A binder for this site on the DUF2267 domain-containing protein from Candidatus Saccharibacteria faced a mixed chemical problem. The largely helical surface placed hydrophobic side chains beside carboxylates and amides. Covering hydrocarbon is generally favorable, but stripping water from polar groups is costly unless they find new partners.

Target sequence: MFEITDEFLKQAGFGSLPADKKEQMREDVANSVQDKITRKLLLAVGEAKLDEFMKLLDGDDVSAVLNWCANNGVNLTEIVQTSMNETMIELQKLYNDALNMMRG

Starting nanobody (VHH) sequence: EVQLVESGGGLVQPGGSLRLSCAASGVTSGFKKMGWFRQAPGKGREFVATHLILDRLSRTNYADSVKGRFTISRDNAGNSVYLQMNSLRAEDTAVYYCLFVEVDLGGGGDPEDYWGQGTQVTVSS

In silico complex, binder last:
């Protein structure tokens, strides 16, 4: 659903990391985005339809899942985009906080 | 464009074990299905095992004929899928095909099926 690119890391303030640390950061950032996507997905499905949704996943039919999401107001593309944007903001804050510590 | 590389097939005696691997490159989605189908000579392609993955949510499905003997697994990134085959029997002889179904959420939303070239599994004395 998404990729943590070198450009993404650069925009967040982490473009100058050594290669090994950049790859570790990429993995950590991807996990953070995935955590946000999972939470937003479950919230969008909602408690009342969660059992129905989980049974739908058991049916092993990708098209059925997509149709269900469309019919129930679950916008997967928007959830991914929002999760990426929130993570970018969090990373930029982390970078700025680190800069303030070095100046202070 | 998804590219699939299968490996791990071979000749094995009844009761033996094999582990199939399928590596995908070009995979961009956390919403996908991946798994294994097989085709014995003169028969149609038969479902073996799949993971349906929606981000960190996943479901695993097995054909009744392989439950308890085969285990599907994946790497954490979901770019590789594996099939551990234990207690192999003559009826497991088939060409095993890796399947990836990918959803391009940015590109219009229809799922696309990608099949590997197949790897031969032969269970014979």
């Amino acid at each position: 659903m998404f990729e943590i690119t070198d450009e993404f890391l650069k925009q967040a303030g982490f473009g100058s990391l050594p290669a090994d640390k950049k790859e570790q950061m990429r993995e950590d950032v991807a996990n953070s985005v995935q955590d946000k996507i999972t939470r937003k997905l479950l919230l969008a499905v909602g408690e009342a339809k969660l059992d129905e949704f989980m049974k739908l996943l058991d049916g092993d039919d990708v098209s059925a899942v997509l149709n269900w999401c469309a019919n129930n107001g679950v916008n997967l593309t928007e959830i991914v985009q929002t999760s990426m944007n929130e993570t970018m903001i969090e990373l930029q804050k982390l970078y700025n906080d680190a800069l303030n510590m070095m100046r202070g | 464009e998804v590219q699939l590389v299968e490996s791990g097939g071979g000749l094995v005696q009844p009761g033996g074990s094999l582990r199939l691997s399928c590596a995908a490159s070009g995979v961009t989605s956390g919403f996908k299905k991946m798994g294994w189908f097989r085709q014995a000579p003169g028969k149609g392609r038969e479902f073996v095992a799949t993971h349906l993955i929606l981000d960190r949510l996943s479901r695993t499905n097995y054909a009744d004929s392989v439950k308890g003997r085969f285990t599907i697994s994946r790497d954490n990134a979901g770019n590789s899928v594996y099939l551990q085959m234990n207690s192999l029997r003559a009826e497991d002889t088939a060409v095993y095909y890796c399947l990836f179904v990918e959803v391009d959420l940015g590109g219009g939303g229809d799922p696309e099926d990608y099949w590997g070239q197949g790897t031969q599994v032969t269970v014979s004395s």

All structures and binding effects described here were predicted by computation, and none was measured in a laboratory. Numbering runs sequentially along each chain and follows no antibody scheme.

At the start, the binder's CDR1 lay against target Val62, Val65, Leu66 and Leu76. CDR2 met both hydrophobic residues and the acidic Asp35, Asp58 and Asp60 of the target, while CDR3 reached target Met1 and its surroundings. Each new design was made from, and compared with, the best so far, called the working design.

## Design 1: position 57

The edit p.Leu57Asn was predicted to destabilize the complex severely. Binder Leu57, in CDR2, had rested against the target's own Leu57, and the variant could not be placed reliably. Asparagine is similar in size but polar, so it probably suited this hydrocarbon contact poorly.

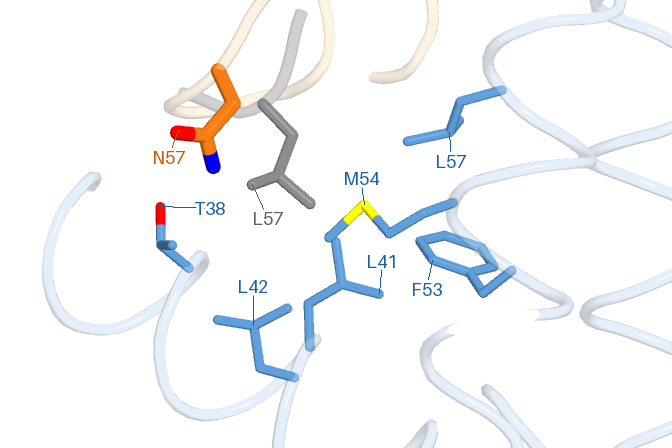
The edit p.Leu57Asn is overlaid on the earlier pose, with the old side chain gray, the new one orange, and target residues including Leu41, Phe53 and Leu57 blue. Only one of the repeated predictions is pictured each time, with dashes for its possible hydrogen bonds; the description keeps to bonds found in a majority of the models.

## Design 2: position 105

With p.Leu105Val, predicted affinity was essentially unchanged. In CDR3, Leu105 had touched target Met1 and Leu76 and made a hydrogen bond from its backbone to target Thr77. Valine preserved these interactions and also leaned on Thr77, apparently an adequate substitute. The starting sequence remained the working design.

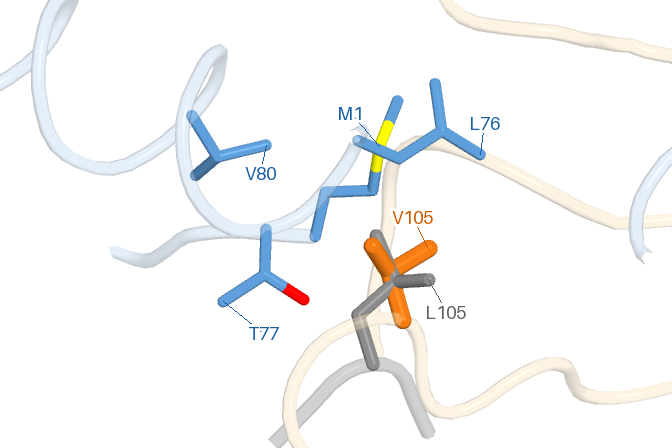
The edit p.Leu105Val appears beside target Met1, Leu76, Thr77 and Val80.

## Design 3: position 59

The edit p.Arg59Thr was predicted to stabilize the complex and was carried forward. In CDR2, Arg59 had contacted target Leu57 and Asp58, forming a salt bridge with the latter. Threonine lost the bridge, kept both neighbors and hydrogen-bonded to the backbone of target Leu57.

Nearby, binder Leu57 gained contact with target Thr38, and binder Asn61 bonded to the backbone of target Asp58. A closer local fit may have outweighed the ion pair, since salt bridges often contribute little when water competes for both charges.

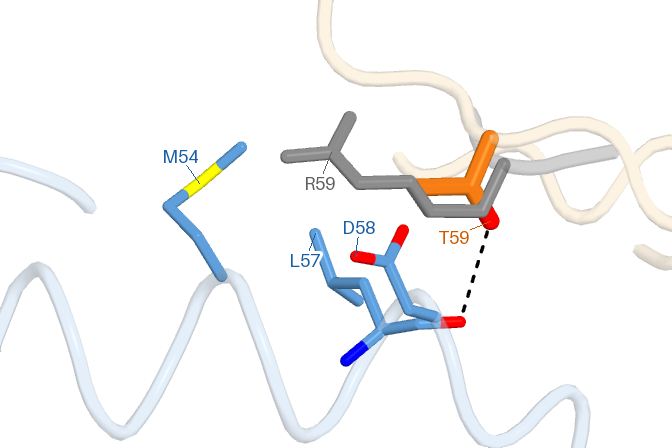
Target Met54, Leu57 and Asp58 are drawn around p.Arg59Thr.

## Design 4: position 105

Predicted affinity was far lower after p.Leu105Ala. The leucine had covered target Met1 and Leu76, whereas the alanine variant gave no dependable model of the complex. Since valine had been tolerated, a lone methyl group probably supplied too little hydrophobic surface.

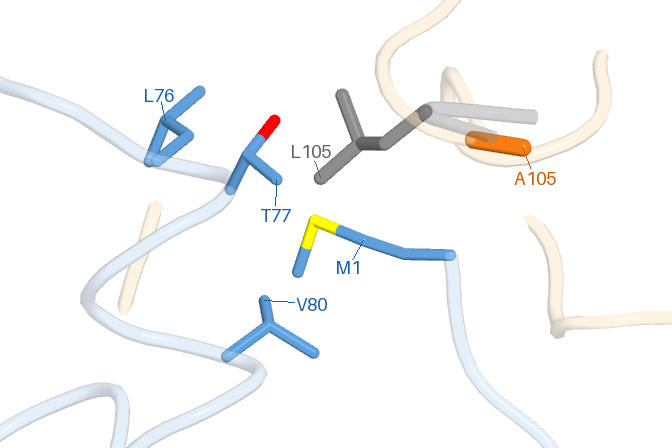
The edit p.Leu105Ala is superimposed on the earlier pose near target Met1, Leu76, Thr77 and Val80.

## Design 5: positions 28, 56 and 59

Together, p.Thr28Asp/p.Arg56Tyr/p.Thr59Met were predicted to destabilize the complex greatly. Binder Thr28 and Thr59 had hydrogen-bonded to the target backbone at Met1 and Leu57, respectively, and binder Arg56 had paired with target Asp35. No trustworthy arrangement emerged for the variant. Shifting charge toward negative beside an acidic target may have hurt, but no single edit could be blamed.

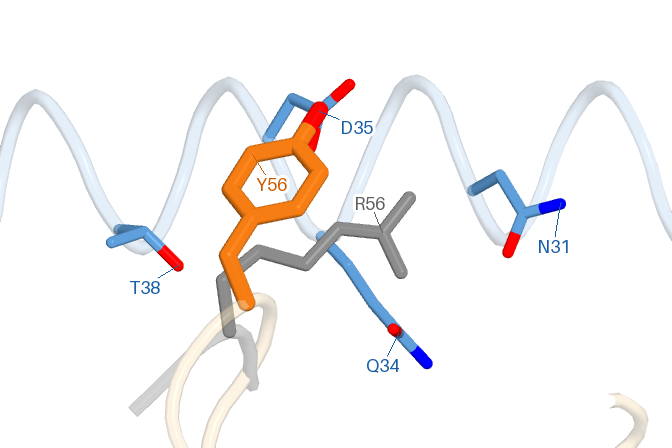
The edit p.Arg56Tyr is laid over the earlier pose with target Asn31, Gln34, Asp35 and Thr38.

## Design 6: position 56

On its own, p.Arg56Thr lowered predicted affinity sharply. This CDR2 arginine had stretched along target Asn31, Gln34, Asp35 and Thr38, bonding to the Asn31 backbone and forming a salt bridge with Asp35. The variant's placement was uncertain, but a short, neutral threonine could plausibly replace neither the reach nor the charge.

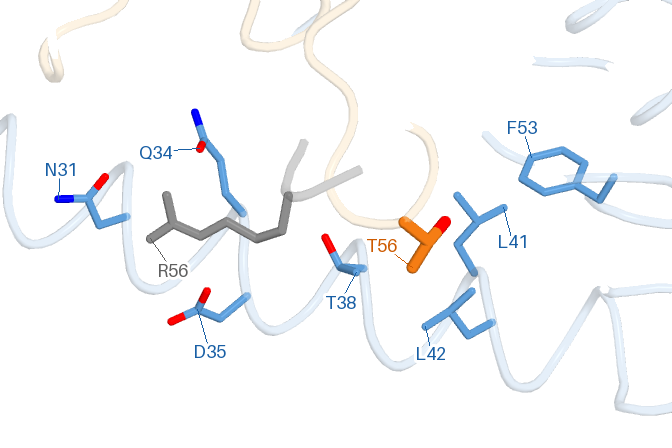
An overlay on the earlier pose shows p.Arg56Thr with target residues including Asn31, Gln34, Asp35 and Thr38.

## Design 7: position 31

The edit p.Phe31Met was predicted to be strongly destabilizing. Binder Phe31 had sat among target Met1, Val62, Val65 and Leu66, and no convincing binding geometry was found with methionine. Both residues are hydrophobic, which suggests that the broad, rigid ring filled this patch in a way a flexible chain could not.

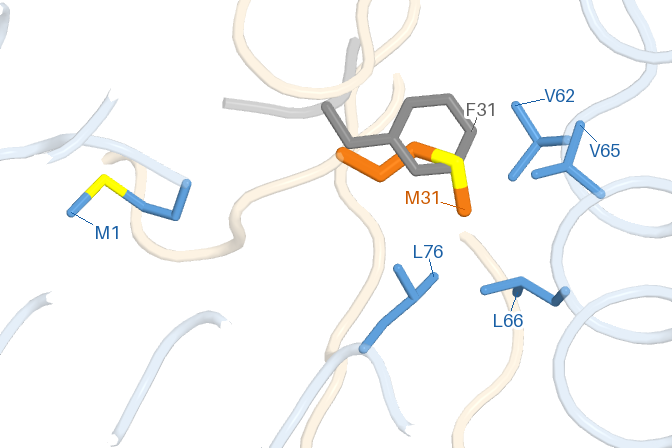
The edit p.Phe31Met is shown among target Met1, Val62, Val65, Leu66 and Leu76.

## Design 8: position 59

A large drop in predicted affinity followed p.Thr59Asn. The threonine had touched target Leu57 and Asp58 and bonded to the former's backbone; the new contacts could not be established. Asparagine can also donate hydrogen bonds, so donor geometry or threonine's methyl group may have mattered more than polarity alone.

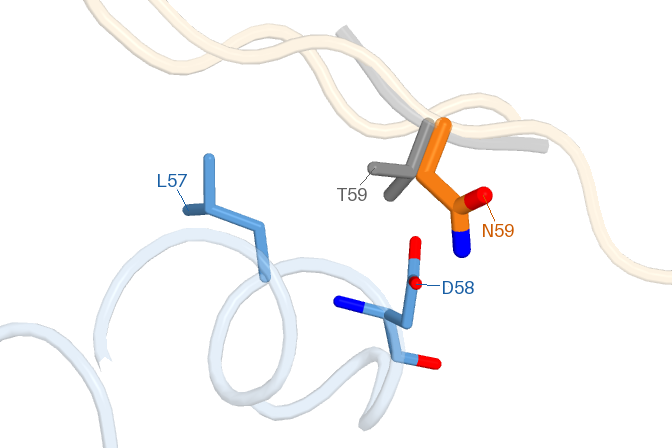
The edit p.Thr59Asn is placed on the earlier pose beside target Leu57 and Asp58.

## Design 9: position 29

Predicted affinity was higher with p.Ser29Tyr, which entered the working design. In CDR1, Ser29 had made backbone-to-backbone hydrogen bonds with target Met1 and Phe2 and had lain against Phe2. Tyrosine retained all this and extended to target Ala30, while binder Leu52 gained contact with target Asp61. The larger side chain probably helped by covering more surface without disturbing the backbone pairing.

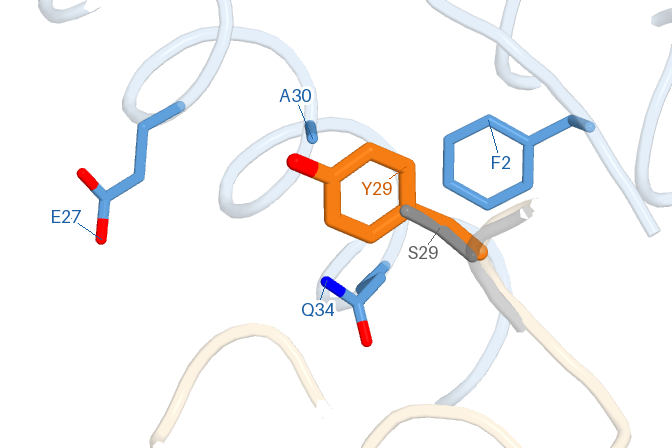
Target Phe2, Glu27, Ala30 and Gln34 accompany p.Ser29Tyr.

## Design 10: positions 57, 103 and 105

The combination p.Leu57Phe/p.Val103Arg/p.Leu105Arg had much lower predicted affinity. Binder Leu57 had met target Thr38 and Leu57, binder Val103 had met target Leu66, and binder Leu105 had met target Met1, Leu76 and Thr77. The variant could not be positioned with confidence. Burying arginines against largely nonpolar surface is a likely penalty, although crowding by phenylalanine could also have contributed.

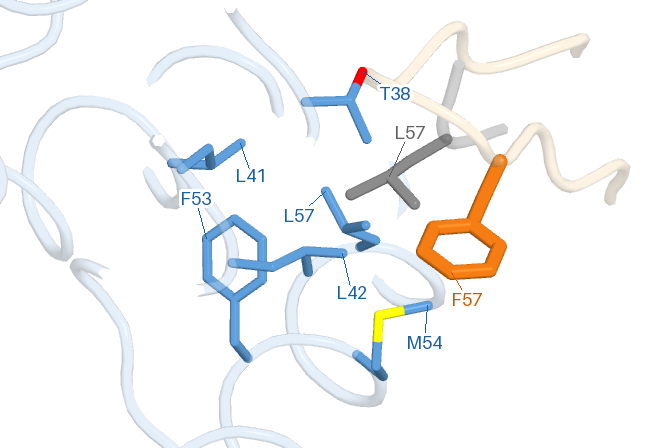
The edit p.Leu57Phe is overlaid on the earlier pose among target residues including Thr38, Phe53 and Leu57.

## Design 11: position 59

The edit p.Thr59Tyr was predicted to destabilize the complex heavily. Threonine's fit against target Leu57 and Asp58 gave way to an unresolved interface. Tyrosine also carries a hydroxyl, but at the far end of a rigid ring, probably out of position for the bond to the target backbone. The original arginine, though large, could bend.

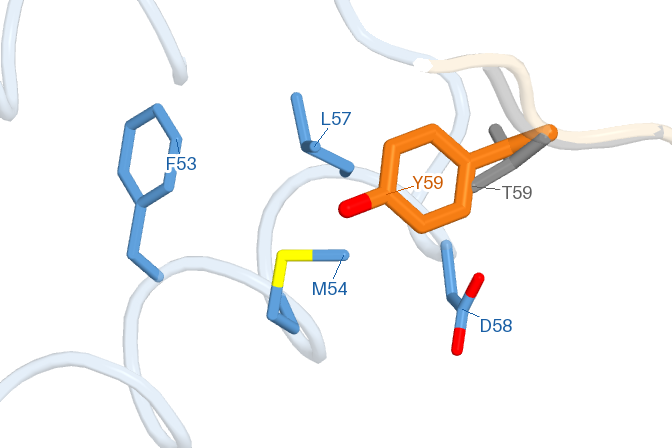
Superimposed on the earlier pose, p.Thr59Tyr appears with target Phe53, Met54, Leu57 and Asp58.

## Design 12: position 30

With p.Gly30Asn, predicted affinity fell steeply. This CDR1 glycine had only grazed target Met1 and Phe2, whereas asparagine lay against Met1 and bonded to its backbone. However, binder Tyr29 lost its backbone bond to target Phe2, and binder Phe31 lost contact with target Met1.

In CDR2, Leu52 exchanged target Asp61 for target Leu57, and binder Asp55 gained hydrogen bonding to target Thr38. These mixed changes do not fully explain so large a loss. Glycine may have allowed a loop shape that its neighbors needed.

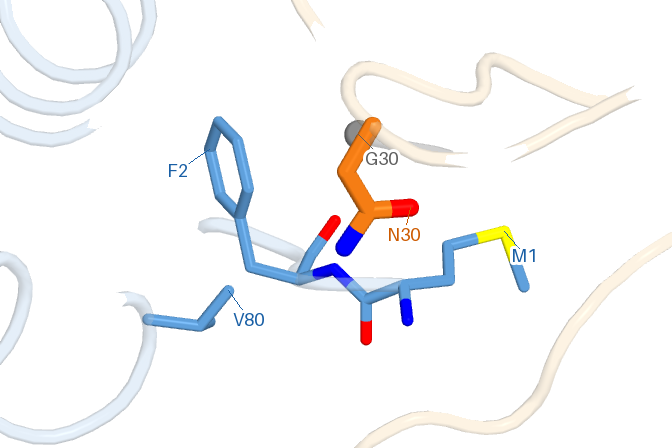
The edit p.Gly30Asn is drawn with target Met1, Phe2 and Val80.

## Design 13: positions 29, 55 and 105

The edits p.Tyr29Arg/p.Asp55Ala/p.Leu105Ile were predicted to stabilize the complex, and all were carried forward. Binder Arg29 kept tyrosine's contacts and added a salt bridge to target Glu27. Binder Asp55 had touched target Gln34 and Ile37, while alanine touched Ile37 and Thr38. At binder position 105, isoleucine kept target Met1 and Thr77 and traded Leu76 for Val80.

Elsewhere, binder Phe31 reached target Leu76, binder Leu52 left target Asp61, and binder Arg56 lost a hydrogen bond to target Asn31. Both the new ion pair and the removal of a carboxylate beside target Ile37 were plausible benefits, but this comparison could not separate them.

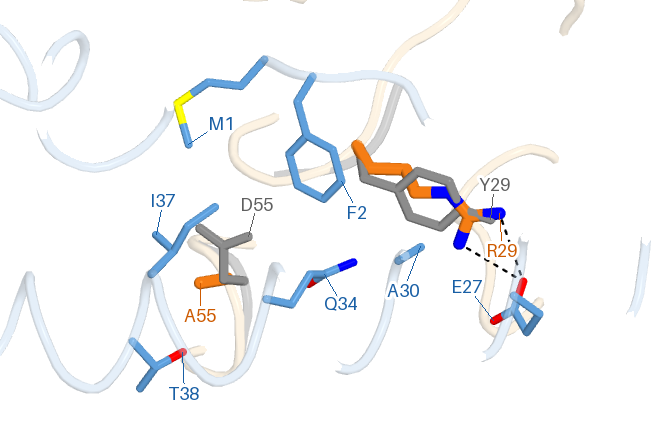
The edits p.Tyr29Arg/p.Asp55Ala are shown with target residues including Phe2, Glu27, Ala30, Ile37 and Thr38.

## Design 14: position 52

Severe destabilization was predicted for p.Leu52Pro. The leucine had rested on target Asp60, and the variant yielded no reliable complex. That contact alone hardly explains the loss. Proline restricts the backbone and lacks an amide hydrogen, so it may have distorted CDR2.

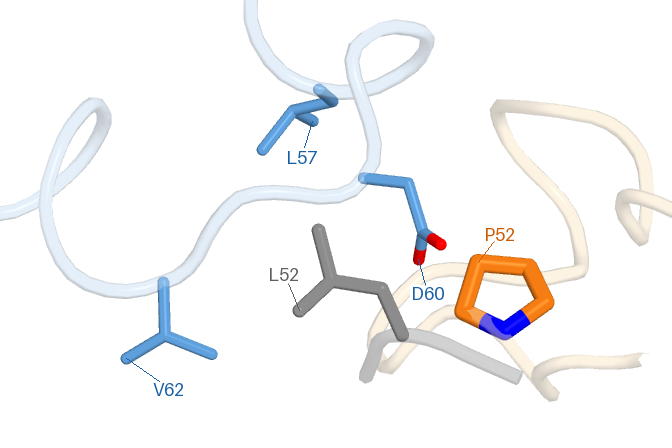
The edit p.Leu52Pro is mapped onto the earlier pose near target Leu57, Asp60 and Val62.

## Design 15: position 55

The reversion p.Ala55Asp gave far lower predicted affinity. Alanine had nestled against target Ile37 and Thr38; where aspartate would sit remained uncertain. A carboxylate might be costly to dehydrate there, or be repelled by target Asp35. This isolated one edit of design 13 and supported alanine's value alongside binder Arg29 and Ile105. Earlier working designs had accommodated aspartate, so the penalty seemed to depend on context.

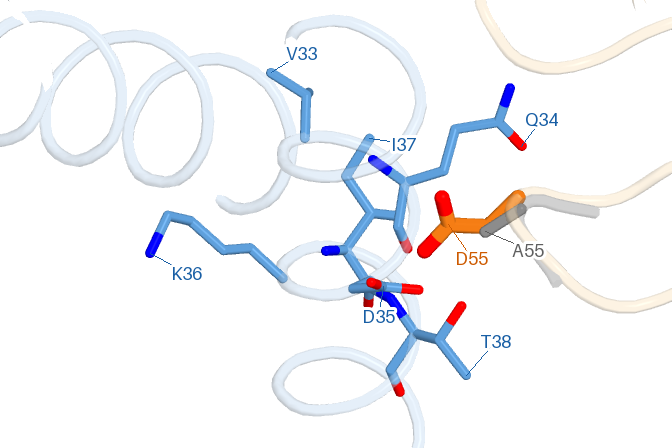
An overlay on the earlier pose shows p.Ala55Asp beside target residues including Gln34, Asp35, Ile37 and Thr38.

## Design 16: position 55

The edit p.Ala55Phe left predicted affinity about level. Where alanine had met target Ile37 and Thr38, the ring met Phe2, Ile37 and Val80, and binder Leu54 gained contact with target Leu57. There appeared to be room for a large nonpolar group, but no net benefit, so alanine stayed.

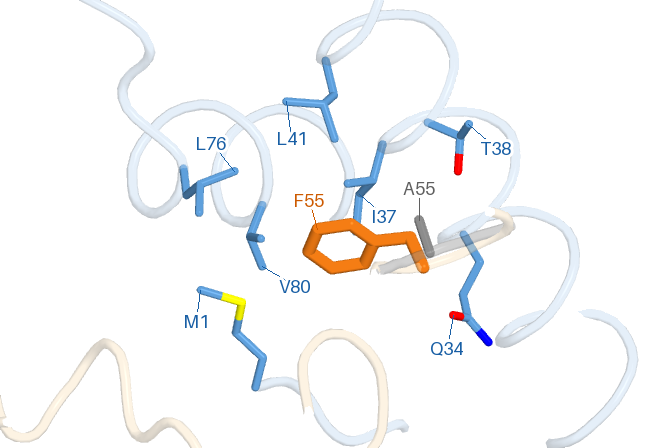
The edit p.Ala55Phe appears among target residues including Met1, Ile37, Thr38 and Val80.

## Design 17: position 105

Little change in stability was predicted for p.Ile105Met. Methionine kept the contacts with target Met1 and Thr77 and touched Leu76 in place of Val80. This patch seemed to accept several hydrophobic shapes, and the working design retained isoleucine.

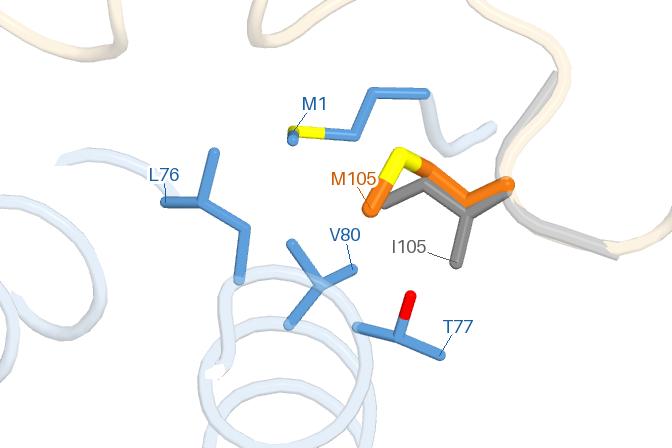
Target Met1, Leu76, Thr77 and Val80 are drawn around p.Ile105Met.

## Design 18: position 29

Predicted affinity was much lower with p.Arg29Leu. Arginine had paired its backbone with target Met1 and Phe2, touched Phe2 and Ala30, and bridged to Glu27. The variant had no well-defined placement. Losing the charge cannot be the whole explanation, because serine and tyrosine had both been accommodated. Those residues share a polar tip with arginine, which may suit the surroundings of target Glu27.

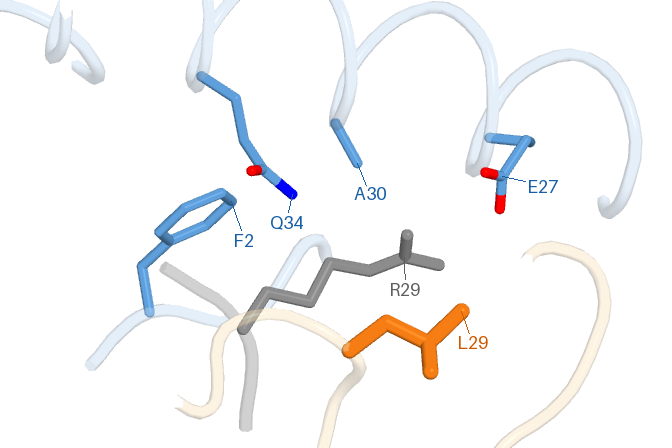
The edit p.Arg29Leu is laid over the earlier pose with target Phe2, Glu27, Ala30 and Gln34.

## Design 19: positions 29, 56 and 105

Jointly, p.Arg29Trp/p.Arg56Leu/p.Ile105Asp were predicted to destabilize the complex greatly. The arginines had formed salt bridges with target Glu27 and Asp35, and the isoleucine had covered target Met1, Thr77 and Val80. No credible interface emerged. Removing both cations and presenting an anion to a mostly nonpolar patch could each have hurt, in unknown proportions.

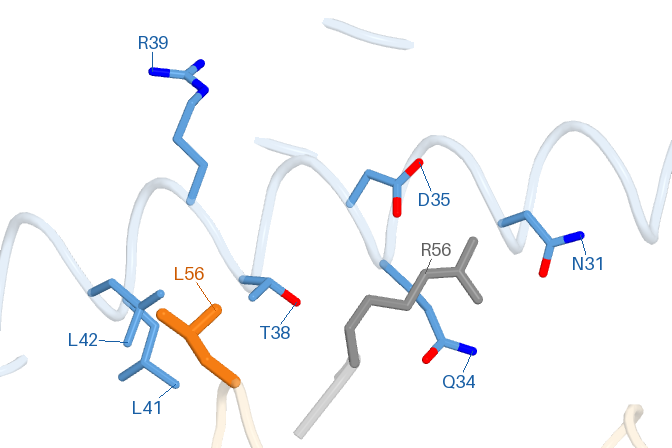
The edit p.Arg56Leu is superimposed on the earlier pose near target residues including Asn31, Gln34, Asp35 and Thr38.

## What the predictions favor

Design 13 was the best overall, with predicted affinity far higher than that of the start. Its net edits were p.Ser29Arg/p.Asp55Ala/p.Arg59Thr/p.Leu105Ile, and its interface was modelled with confidence.

Final sequence: EVQLVESGGGLVQPGGSLRLSCAASGVTRGFKKMGWFRQAPGKGREFVATHLILARLSTTNYADSVKGRFTISRDNAGNSVYLQMNSLRAEDTAVYYCLFVEVDIGGGGDPEDYWGQGTQVTVSS

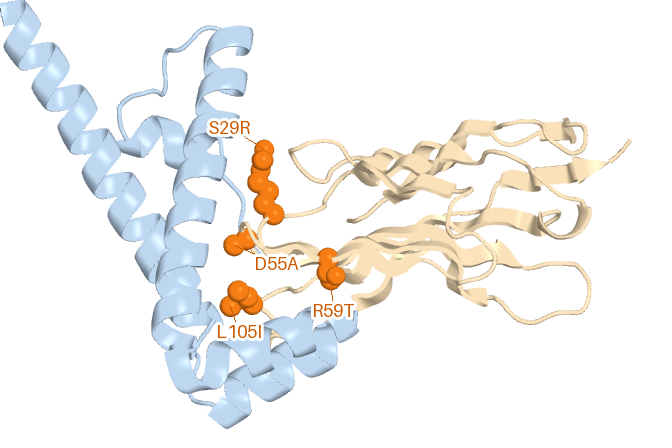
The whole final complex is shown with the target pale blue, the binder pale orange, and side chains that differ from the start as orange spheres.

Over the target's hydrophobic surface, the predictions favor an aromatic ring at binder position 31 and leucine at binder position 57. Binder position 105 accepts valine, leucine, isoleucine or methionine, but alanine appears too small. In the final background, binder position 55 favors a nonpolar residue, small or large, over aspartate.

At the polar contacts, they favor binder Arg56 against target Asp35, and compact binder Thr59 beside target Leu57 and Asp58. Binder position 29 is best served by a long side chain with a polar end, such as arginine facing target Glu27, while its backbone pairs with the target's N-terminus.

The predictions argue against asparagine at binder position 30 and proline at 52, where glycine and leucine probably preserve loop shape. They also disfavor asparagine at binder positions 57 and 59, tyrosine at 59, threonine at 56, methionine at 31 and leucine at 29. This target appears to want side chains matched in reach and shape as well as in polarity.